Q: The target is a phosphoesterase from Thermodesulfobacteriota.

Target sequence: MKKIAVLSDTHFNTLSEATALVEHLLTSCFSSVDAVIHAGDLVHPELGLLFDGLPFYSVQGNMDCSQPGVPLQRILTIESWRIGVVHGWGPKDDLEQRMLEHFAPAHLDCLIYGHSHHPICHRVGGILVVNPGSAADRRSEPWHSVALLHVGETLEAEIINIDAL

Starting minibinder: HRLFDRAAEREYEVVNINSSARSAWEEQARQFSPEILEEVLEVVEEMMRKGGGGNERFDRIYRRIEAALERLRA

In silico complex, binder last:
């Protein structure tokens, strides 16, 4: 079984704040993860360097500058599961539906997206849909959040309240 | 969103988590300028000082960034 850290919308004001949070996560809910997926709005694309040599797969969000090696979307295959990653765009109404339609030709097992800062973990038509929320900017949510993706004979995910850590 | 429409069908990236971890980090590090790498190094150094030293994770991160900077300046 593999564990994948899932973050999005980490709008840190400074790299120092980002470093402190990443270290806290790696000491707690991400202490045994095998890789990191970031669904965009990094603001500091160098954030991946802080994950202690873990593979780091990110996509460009709406607040991000264009960066070589950071595509607008990814389709990853992890242990034969097909995982789409996109930040998302446009109105928050129907966002999930529009992202699912965007990836329909890819026949995903899992869709990971961000943009809304609203944590989501459920299945739509057999597709596991995950929005980790934001570790940095909870907006109207009751807490800051990340997600874990559990990859093995099954594909499961969970949202983690990181204010309770 | 014209670029997303064209890209959605065509890009599959196979991820082998066990065999590519170090290569993926080094590839990521090459994307950044020496100035950005120096900024990350300064933040990591500050975190090491605040923690009183002995944090193996910060030590590893520091050494990796330092090595990347040396290669860029060589």
């Amino acid at each position: 079984m593999k564990k994948i850290a899932v973050l999005s919308d980490t709008h840190f004001n400074t790299l120092s704040e980002a470093t402190a949070l990443v270290e806290h996560l790696l000491t707690s809910c991400f202490s045994s993860v095998d890789a990191v997926i970031h669904a965009g709005d990094l603001v500091h694309p160098e954030l991946g360097l802080l994950f202690d040599g873990l593979p780091f797969y990110s996509v460009q969000g709406n607040m991000d500058c264009s960066q070589p090696g950071v595509p607008l979307q990814r389709i990853l295959t992890i242990e034969s599961w097909r995982i789409g990653v996109v930040h998302g765009w446009g109105p928050k109404d129907d966002l999930e539906q529009r992202m699912l339609e965007h990836f329909a030709p890819a026949h995903l097992d899992c869709l990971i997206y961000g943009h809304s800062h609203h944590p989501i973990c459920h299945r739509v038509g057999g597709i596991l849909v995950v929005n980790p929320g934001s570790a940095a900017d909870r907006r109207s949510e009751p807490w800051h959040s990340v997600a874990l993706l559990h990859v093995g004979e099954t594909l499961e995910a969970e949202i983690i309240n990181i204010d309770a850590l | 969103h014209r670029l997303f429409d064209r890209a959605a069908e065509r890009e599959y990236e196979v991820v082998n988590i066990n065999s590519s971890a170090r290569s993926a980090w080094e590839e990521q590090a090459r994307q950044f300028s020496p100035e950005i790498l120096e900024e990350v190094l300064e933040v990591v150094e500050e975190m090491m000082r605040k923690g009183g030293g002995g944090n193996e994770r910060f030590d590893r991160i520091y050494r990796r960034i330092e090595a990347a900077l040396e290669r860029l300046r060589a």

A: All structures and binding effects here are computed predictions, untested by experiment.

Q: Hypothetically, would glutamate in place of Tyr12 and lysine in place of Arg64 make this binder worse or better?

A: Neither, by prediction, so the starting sequence remains the working design. Glu12 still touches target Ile75 and trades a hydrogen bond with target Arg82 for a salt bridge, while Lys64 loses the bridge to target Asp52. The two effects may cancel.

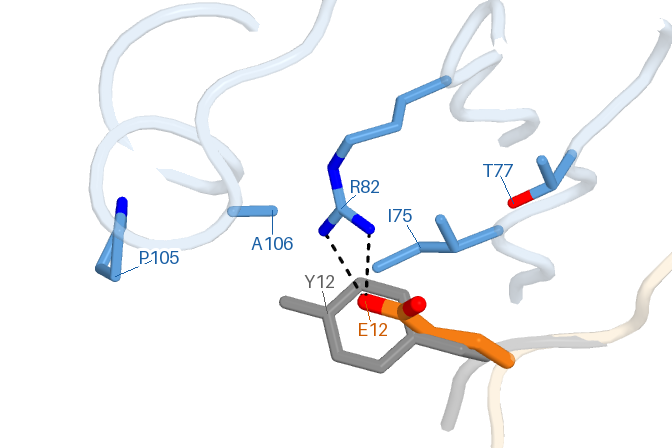
Glutamate (orange, new) replaces Tyr12 (gray, old), with target residues including Ile75 and Arg82 in blue. Dashes in these pictures mark polar contacts in a single prediction; the text counts only contacts that most of the models share.

Q: Does tyrosine in place of Phe4 improve recognition of the target?

A: No, predicted recognition is about the same, and Phe4 stays. Its ring rests against target Gln73 and His102, which tyrosine only grazes, suggesting that this loop contact contributes little.

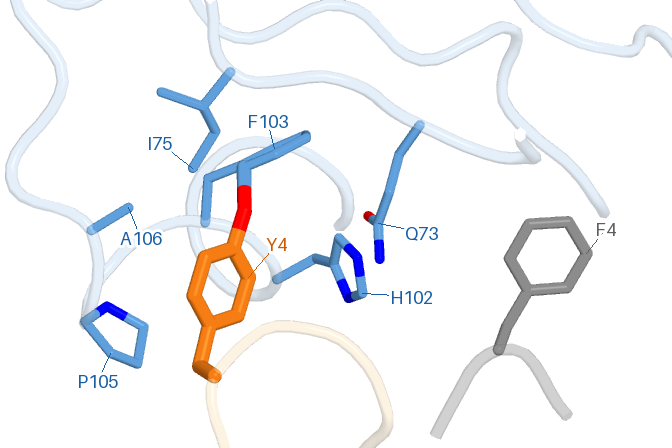
Tyrosine replaces Phe4, with the old binder overlaid on the new pose and target Gln73 and His102 shown.

Q: Is the variant with histidine in place of Leu3 worse at binding than the working design?

A: No, it is predicted to be equivalent, and is set aside. Leu3 hardly reaches target Leu72, and histidine finds no steady partner. Binder Gln28 gains a hydrogen bond to the backbone of target Leu49, without evident benefit.

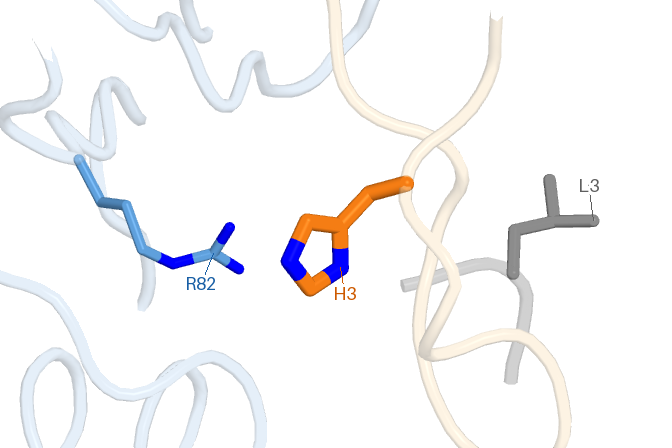
Histidine replaces Leu3, with the old binder overlaid on the new pose and target Arg82 shown.

Q: Would serine in place of Ala8 and threonine in place of Val43 weaken or strengthen binding?

A: Neither, in the model, so both are dropped. Position 8 has no steady target contact either way. Threonine, shaped like valine but more polar, keeps its contacts with target Leu15 and Ser16 while losing Thr19.

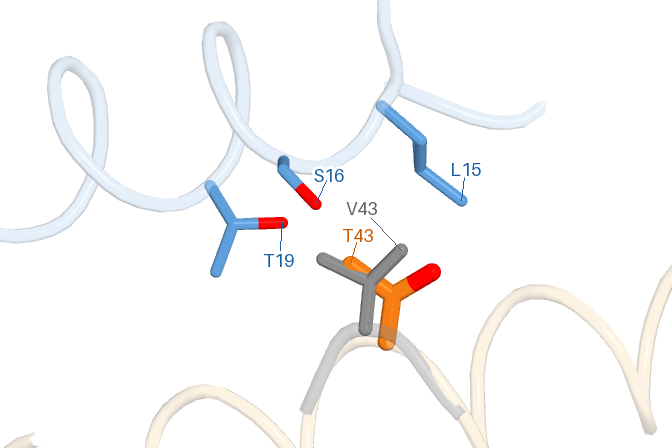
Threonine replaces Val43, shown with target Leu15, Ser16 and Thr19.

Q: Does aspartate in place of Ala29 confer improved recognition?

A: No, predicted recognition worsens, and Ala29 stays. Both residues only brush target Leu49, so contacts don't explain it. Aspartate may suit the binder's second helix poorly, or its charge may be unwelcome near leucine.

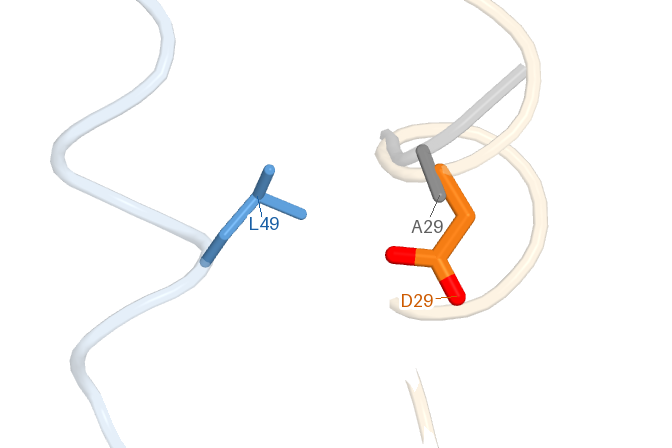
Aspartate replaces Ala29, shown with target Leu49.

Q: Is binding worse with leucine in place of Ile17?

A: No, it is computed to be comparable, so Ile17 stays. The side chain shifts from target Asp34 and Ala35 to Lys2 and Ile78, apparently an even trade. Binder Val15 also reaches target Ile78, and binder Gln28 hydrogen-bonds to the backbone of target Leu49.

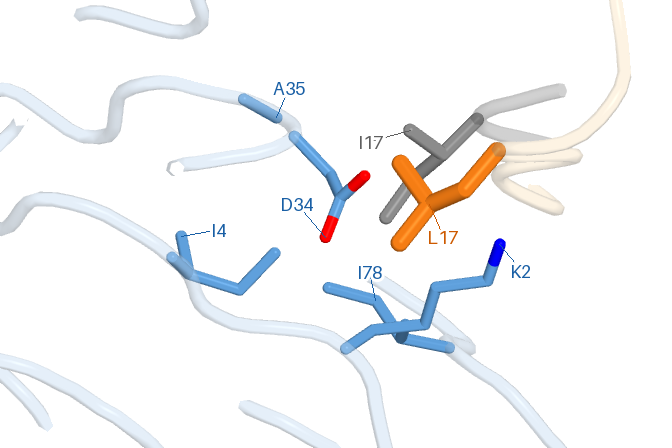
Leucine replaces Ile17, shown with target Lys2, Asp34, Ala35 and Ile78.

Q: Would leucine in place of Val44 and valine in place of Ile65 make the binder worse or better?

A: Better, by prediction, and both enter the working design. In the third helix, position 44 exchanges a faint touch on target Leu50 for one on Thr19. In the fourth, position 65 has no steady target contact before or after. The helices may fit together better, but the contacts don't explain the gain, and neither change can take sole credit.

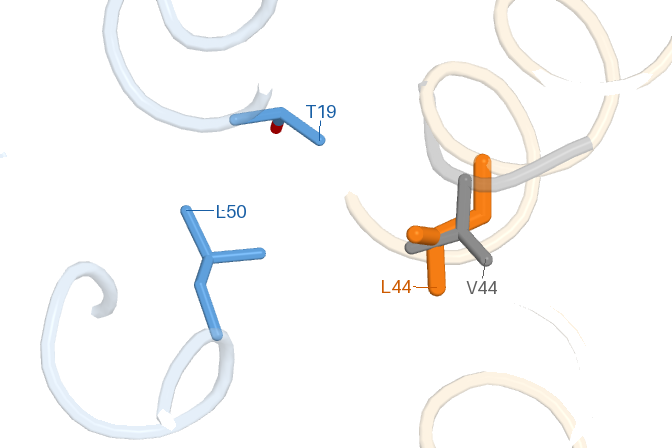
Leucine replaces Val44, shown with target Thr19 and Leu50.

Q: Do tyrosine in place of Phe4 and leucine in place of Glu11 improve recognition?

A: No, modelled recognition holds level, and neither is kept. Phe4 now lies against target Trp89, and tyrosine adds target Leu72. Where Glu11 skims target Gln73, Leu11 meets target Pro71 and forms a backbone hydrogen bond with Ile75. Binder Val40 loses target Leu15, possibly offsetting these additions.

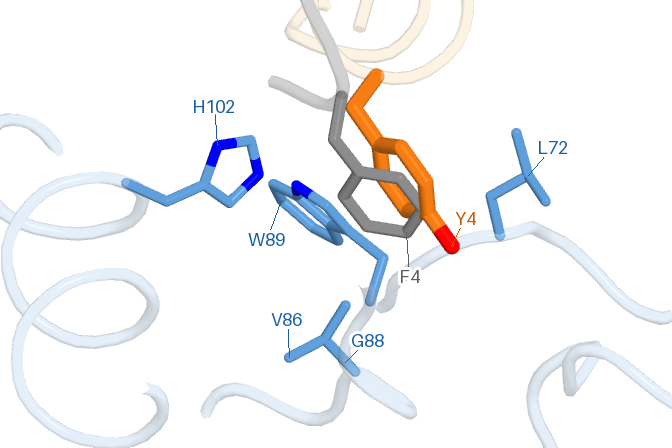
Tyrosine replaces Phe4, with the old binder overlaid on the new pose and target Leu72 and Trp89 shown.

Q: Is the variant with threonine in place of Ile61 a poorer binder than the working design?

A: No, it is predicted to be equivalent, and Ile61 stays. The smaller threonine keeps target Leu50 but loses Asp52. Elsewhere, binder Glu11 gains contacts with target Gln73 and Ile75, and binder Asn18 with target Lys2, while binder Val40 loses target Leu15.

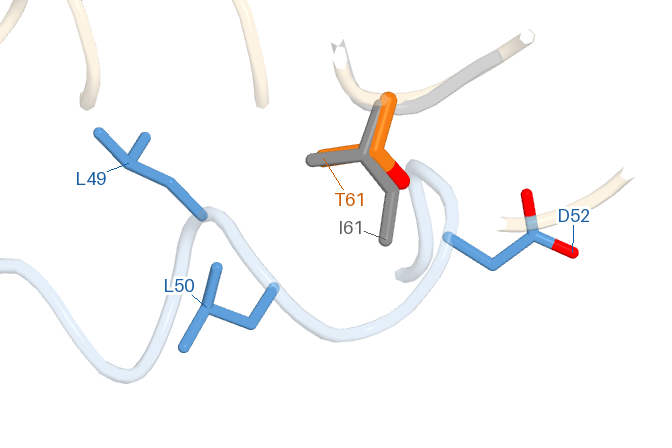
Threonine replaces Ile61, shown with target Leu49, Leu50 and Asp52.

Q: Hypothetically, would tyrosine in place of Ile17 make binding worse or better?

A: Better, in the model, and it joins the working design. By this step, Ile17 sits against target Tyr57 and Ile78, with a backbone hydrogen bond to Thr77. Tyrosine keeps all that and also reaches target Lys2, so its broad ring plausibly covers this patch more fully.

Farther away, binder Glu11 hydrogen-bonds to target Gln73, and binder Tyr12 gains target Ala106 and a hydrogen bond to the backbone of His102. These may help too, although binder Glu13 loses its salt bridge to target Arg74.

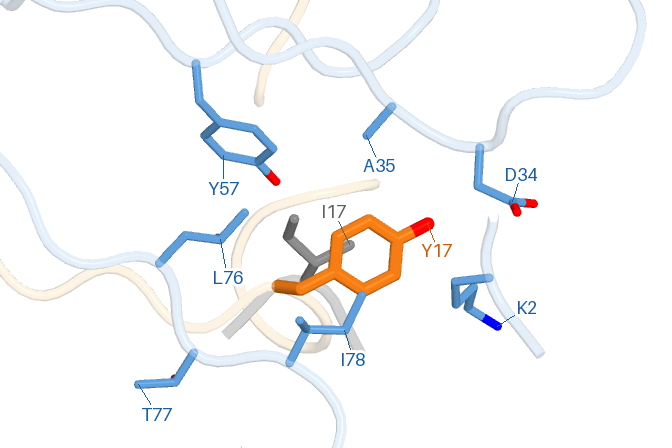
Tyrosine replaces Ile17, shown with target Lys2, Tyr57, Thr77 and Ile78.

Q: Does threonine in place of Arg10 improve recognition?

A: No, predicted recognition declines, so Arg10 stays. This loop arginine lies against target His102 and forms hydrogen bonds with it, including to its backbone. Threonine, probably too short to do the same, engages target Gln73 and Ile75 instead. Binder Glu11 also loses its bond to target Gln73, and binder Glu13 its contact with target Pro71.

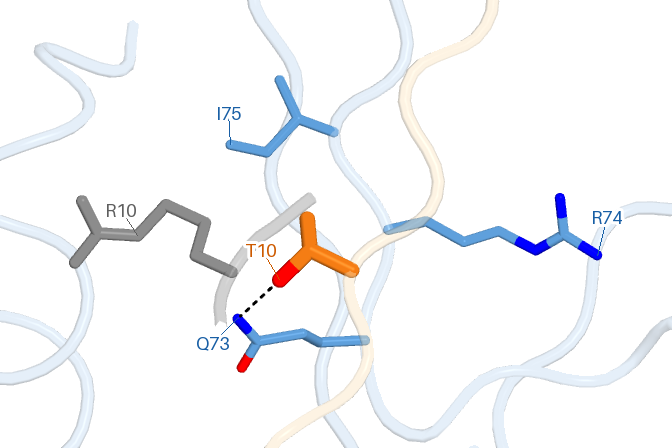
Threonine replaces Arg10, with the old binder overlaid on the new pose and target Gln73 and Ile75 shown.

Q: Is binding worse with leucine in place of Ala7 and arginine in place of Glu39?

A: Yes, it is predicted to be worse, and both are discarded. Position 7 loses a marginal touch on target His102. Arginine removes a like-charge pairing with target Glu46 but only grazes target Leu15. Meanwhile, binder Val15 and Ser20 lose target Tyr57, and binder Gln28 loses its hydrogen bond to target Leu49. These losses may outweigh any relief of repulsion.

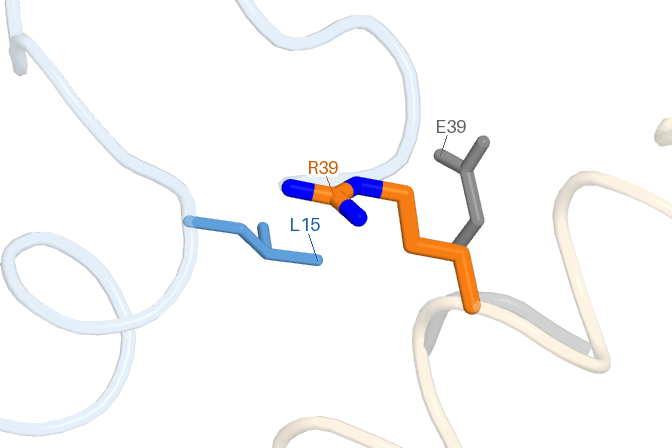
Arginine replaces Glu39, shown with target Leu15.

Q: Would glycine in place of Ala8 and serine in place of Ile36 make the binder worse or better?

A: Worse, by prediction, so neither is kept. Position 8 still has no steady partner, and serine retains isoleucine's contact with target Glu46. However, binder Tyr12 loses its hold on target His102, Phe103 and Ala106. Both new residues favor helices less than the old ones, so the fold may loosen.

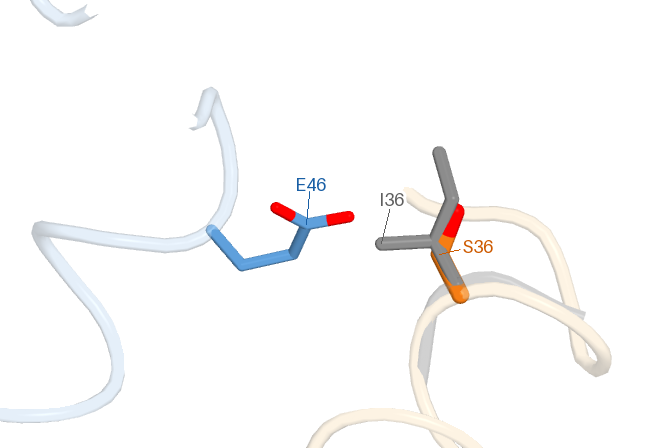
Serine replaces Ile36, shown with target Glu46.

Q: Do methionine in place of Tyr17 and asparagine in place of Phe58 confer improved recognition?

A: No, predicted recognition is far worse, and both are rejected. Methionine keeps most of tyrosine's contacts, trading target Lys2 for Ile4 and Leu76. Phe58 covers target Thr19 and Glu23, whereas the small, polar asparagine scarcely reaches Glu23. Binder Glu11 and Asn16 also lose hydrogen bonds, though binder Glu13 regains its salt bridge. Losing either aromatic ring could be responsible.

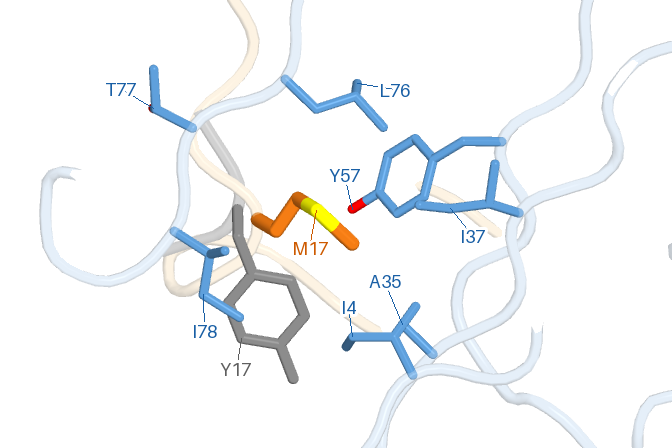
Methionine replaces Tyr17, shown with target Ile4, Tyr57, Leu76 and Ile78.

Q: Is the variant with isoleucine in place of Val14 and methionine in place of Leu44 worse than the working design?

A: Yes, far worse in the model, so it is dropped. Val14, on the binder's strand, rests on target Ile75, while isoleucine only skims Ile75 and Thr77. Position 44 remains marginal to the interface. Despite new contacts elsewhere, binder Asn16 and Ser20 lose their hydrogen bonds to target Thr77 and Tyr57, hinting that the reshaped side chains shift how the binder sits.

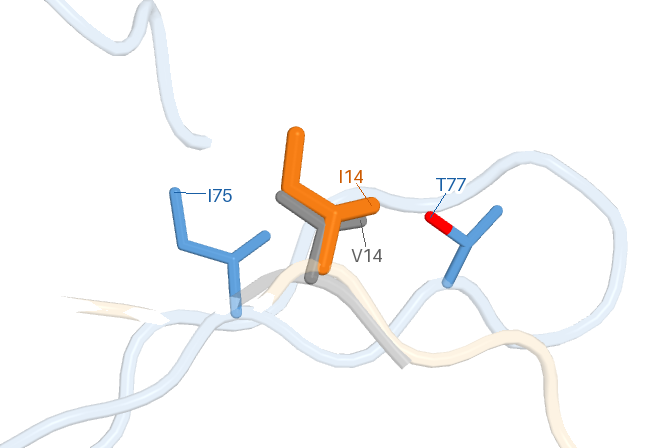
Isoleucine replaces Val14, shown with target Ile75 and Thr77.

Q: Would leucine in place of Gln28 and histidine in place of Arg60 weaken or strengthen binding?

A: Neither, by prediction, and the working design stands. Leucine still fits against target Gly48, Leu49 and Phe56, without glutamine's hydrogen bond. Histidine gives up the salt bridge to target Asp52, and binder Arg57 loses its bridge to target Glu23. These polar links appear dispensable here.

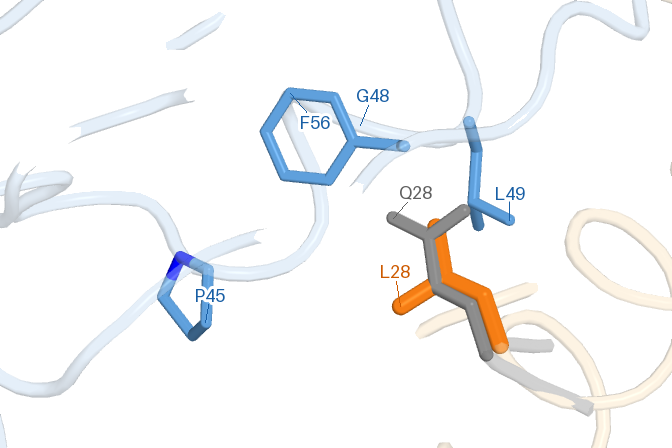
Leucine replaces Gln28, shown with target Gly48, Leu49 and Phe56.

Q: Do alanine in place of Val14 and glutamine in place of Leu37 improve recognition?

A: No, predicted recognition falls sharply, and neither is kept. Alanine loses target Ile75, glutamine loses a light touch on target Leu49, and binder Glu11 and Tyr12 lose hydrogen bonds to target Gln73 and His102. Weaker strand packing could be the cause, as could a polar residue disturbing the binder's helices.

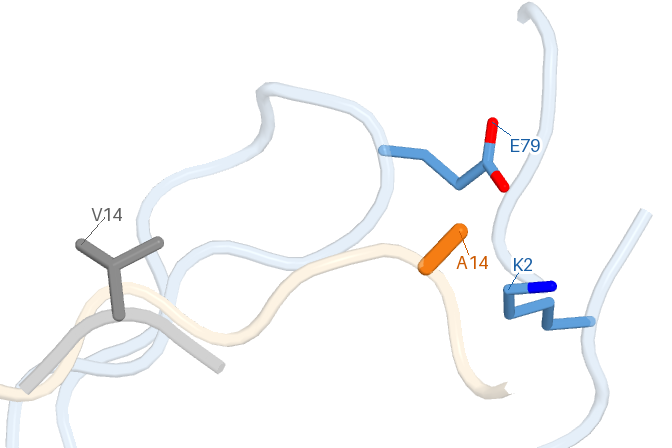
Alanine replaces Val14, with the old binder overlaid on the new pose and target Lys2 and Glu79 shown.

Q: Which design comes out best overall?

A: The one with tyrosine in place of Ile17, leucine in place of Val44 and valine in place of Ile65. It is predicted to bind far better than the start, with a confidently modelled interface.

Final sequence: HRLFDRAAEREYEVVNYNSSARSAWEEQARQFSPEILEEVLEVLEEMMRKGGGGNERFDRIYRRVEAALERLRA

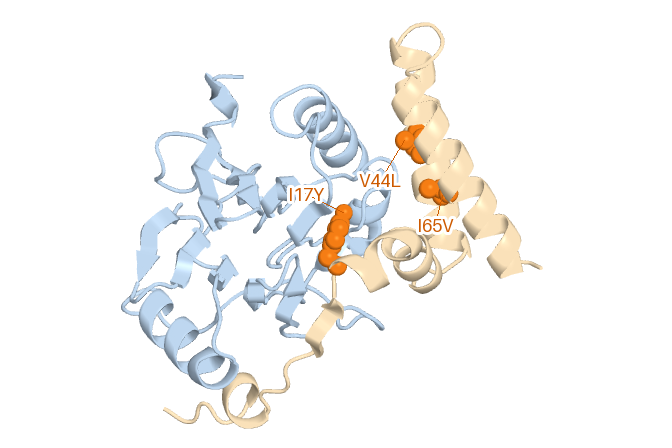
The final complex has the target in pale blue, the binder in pale orange and the changed side chains as orange spheres.

Q: What does this target want from a binder?

A: The predictions favor a binder strand whose backbone pairs with target Ile75 and Thr77, followed by tyrosine at position 17 spanning target Lys2, Tyr57 and Ile78. Ahead of the strand, they favor a long hydrogen-bond donor, Arg10, reaching target His102.

The binder's helices supply mostly hydrophobic surfaces: Trp25 and Phe32 against target Leu49, and Val43, Met47 and Phe58 around target Thr19. Binder Arg57 and Arg60 pair with target Asp52, though some salt bridges appear expendable. Binder Leu44 and Val65 are favored as a pair despite little direct contact.

The predictions argue against threonine at binder position 10 and aspartate at 29. Replacing Val14 or Phe58, or putting glycine or serine into the helices at positions 8 and 36 respectively, also looks risky, although that evidence comes only from paired changes.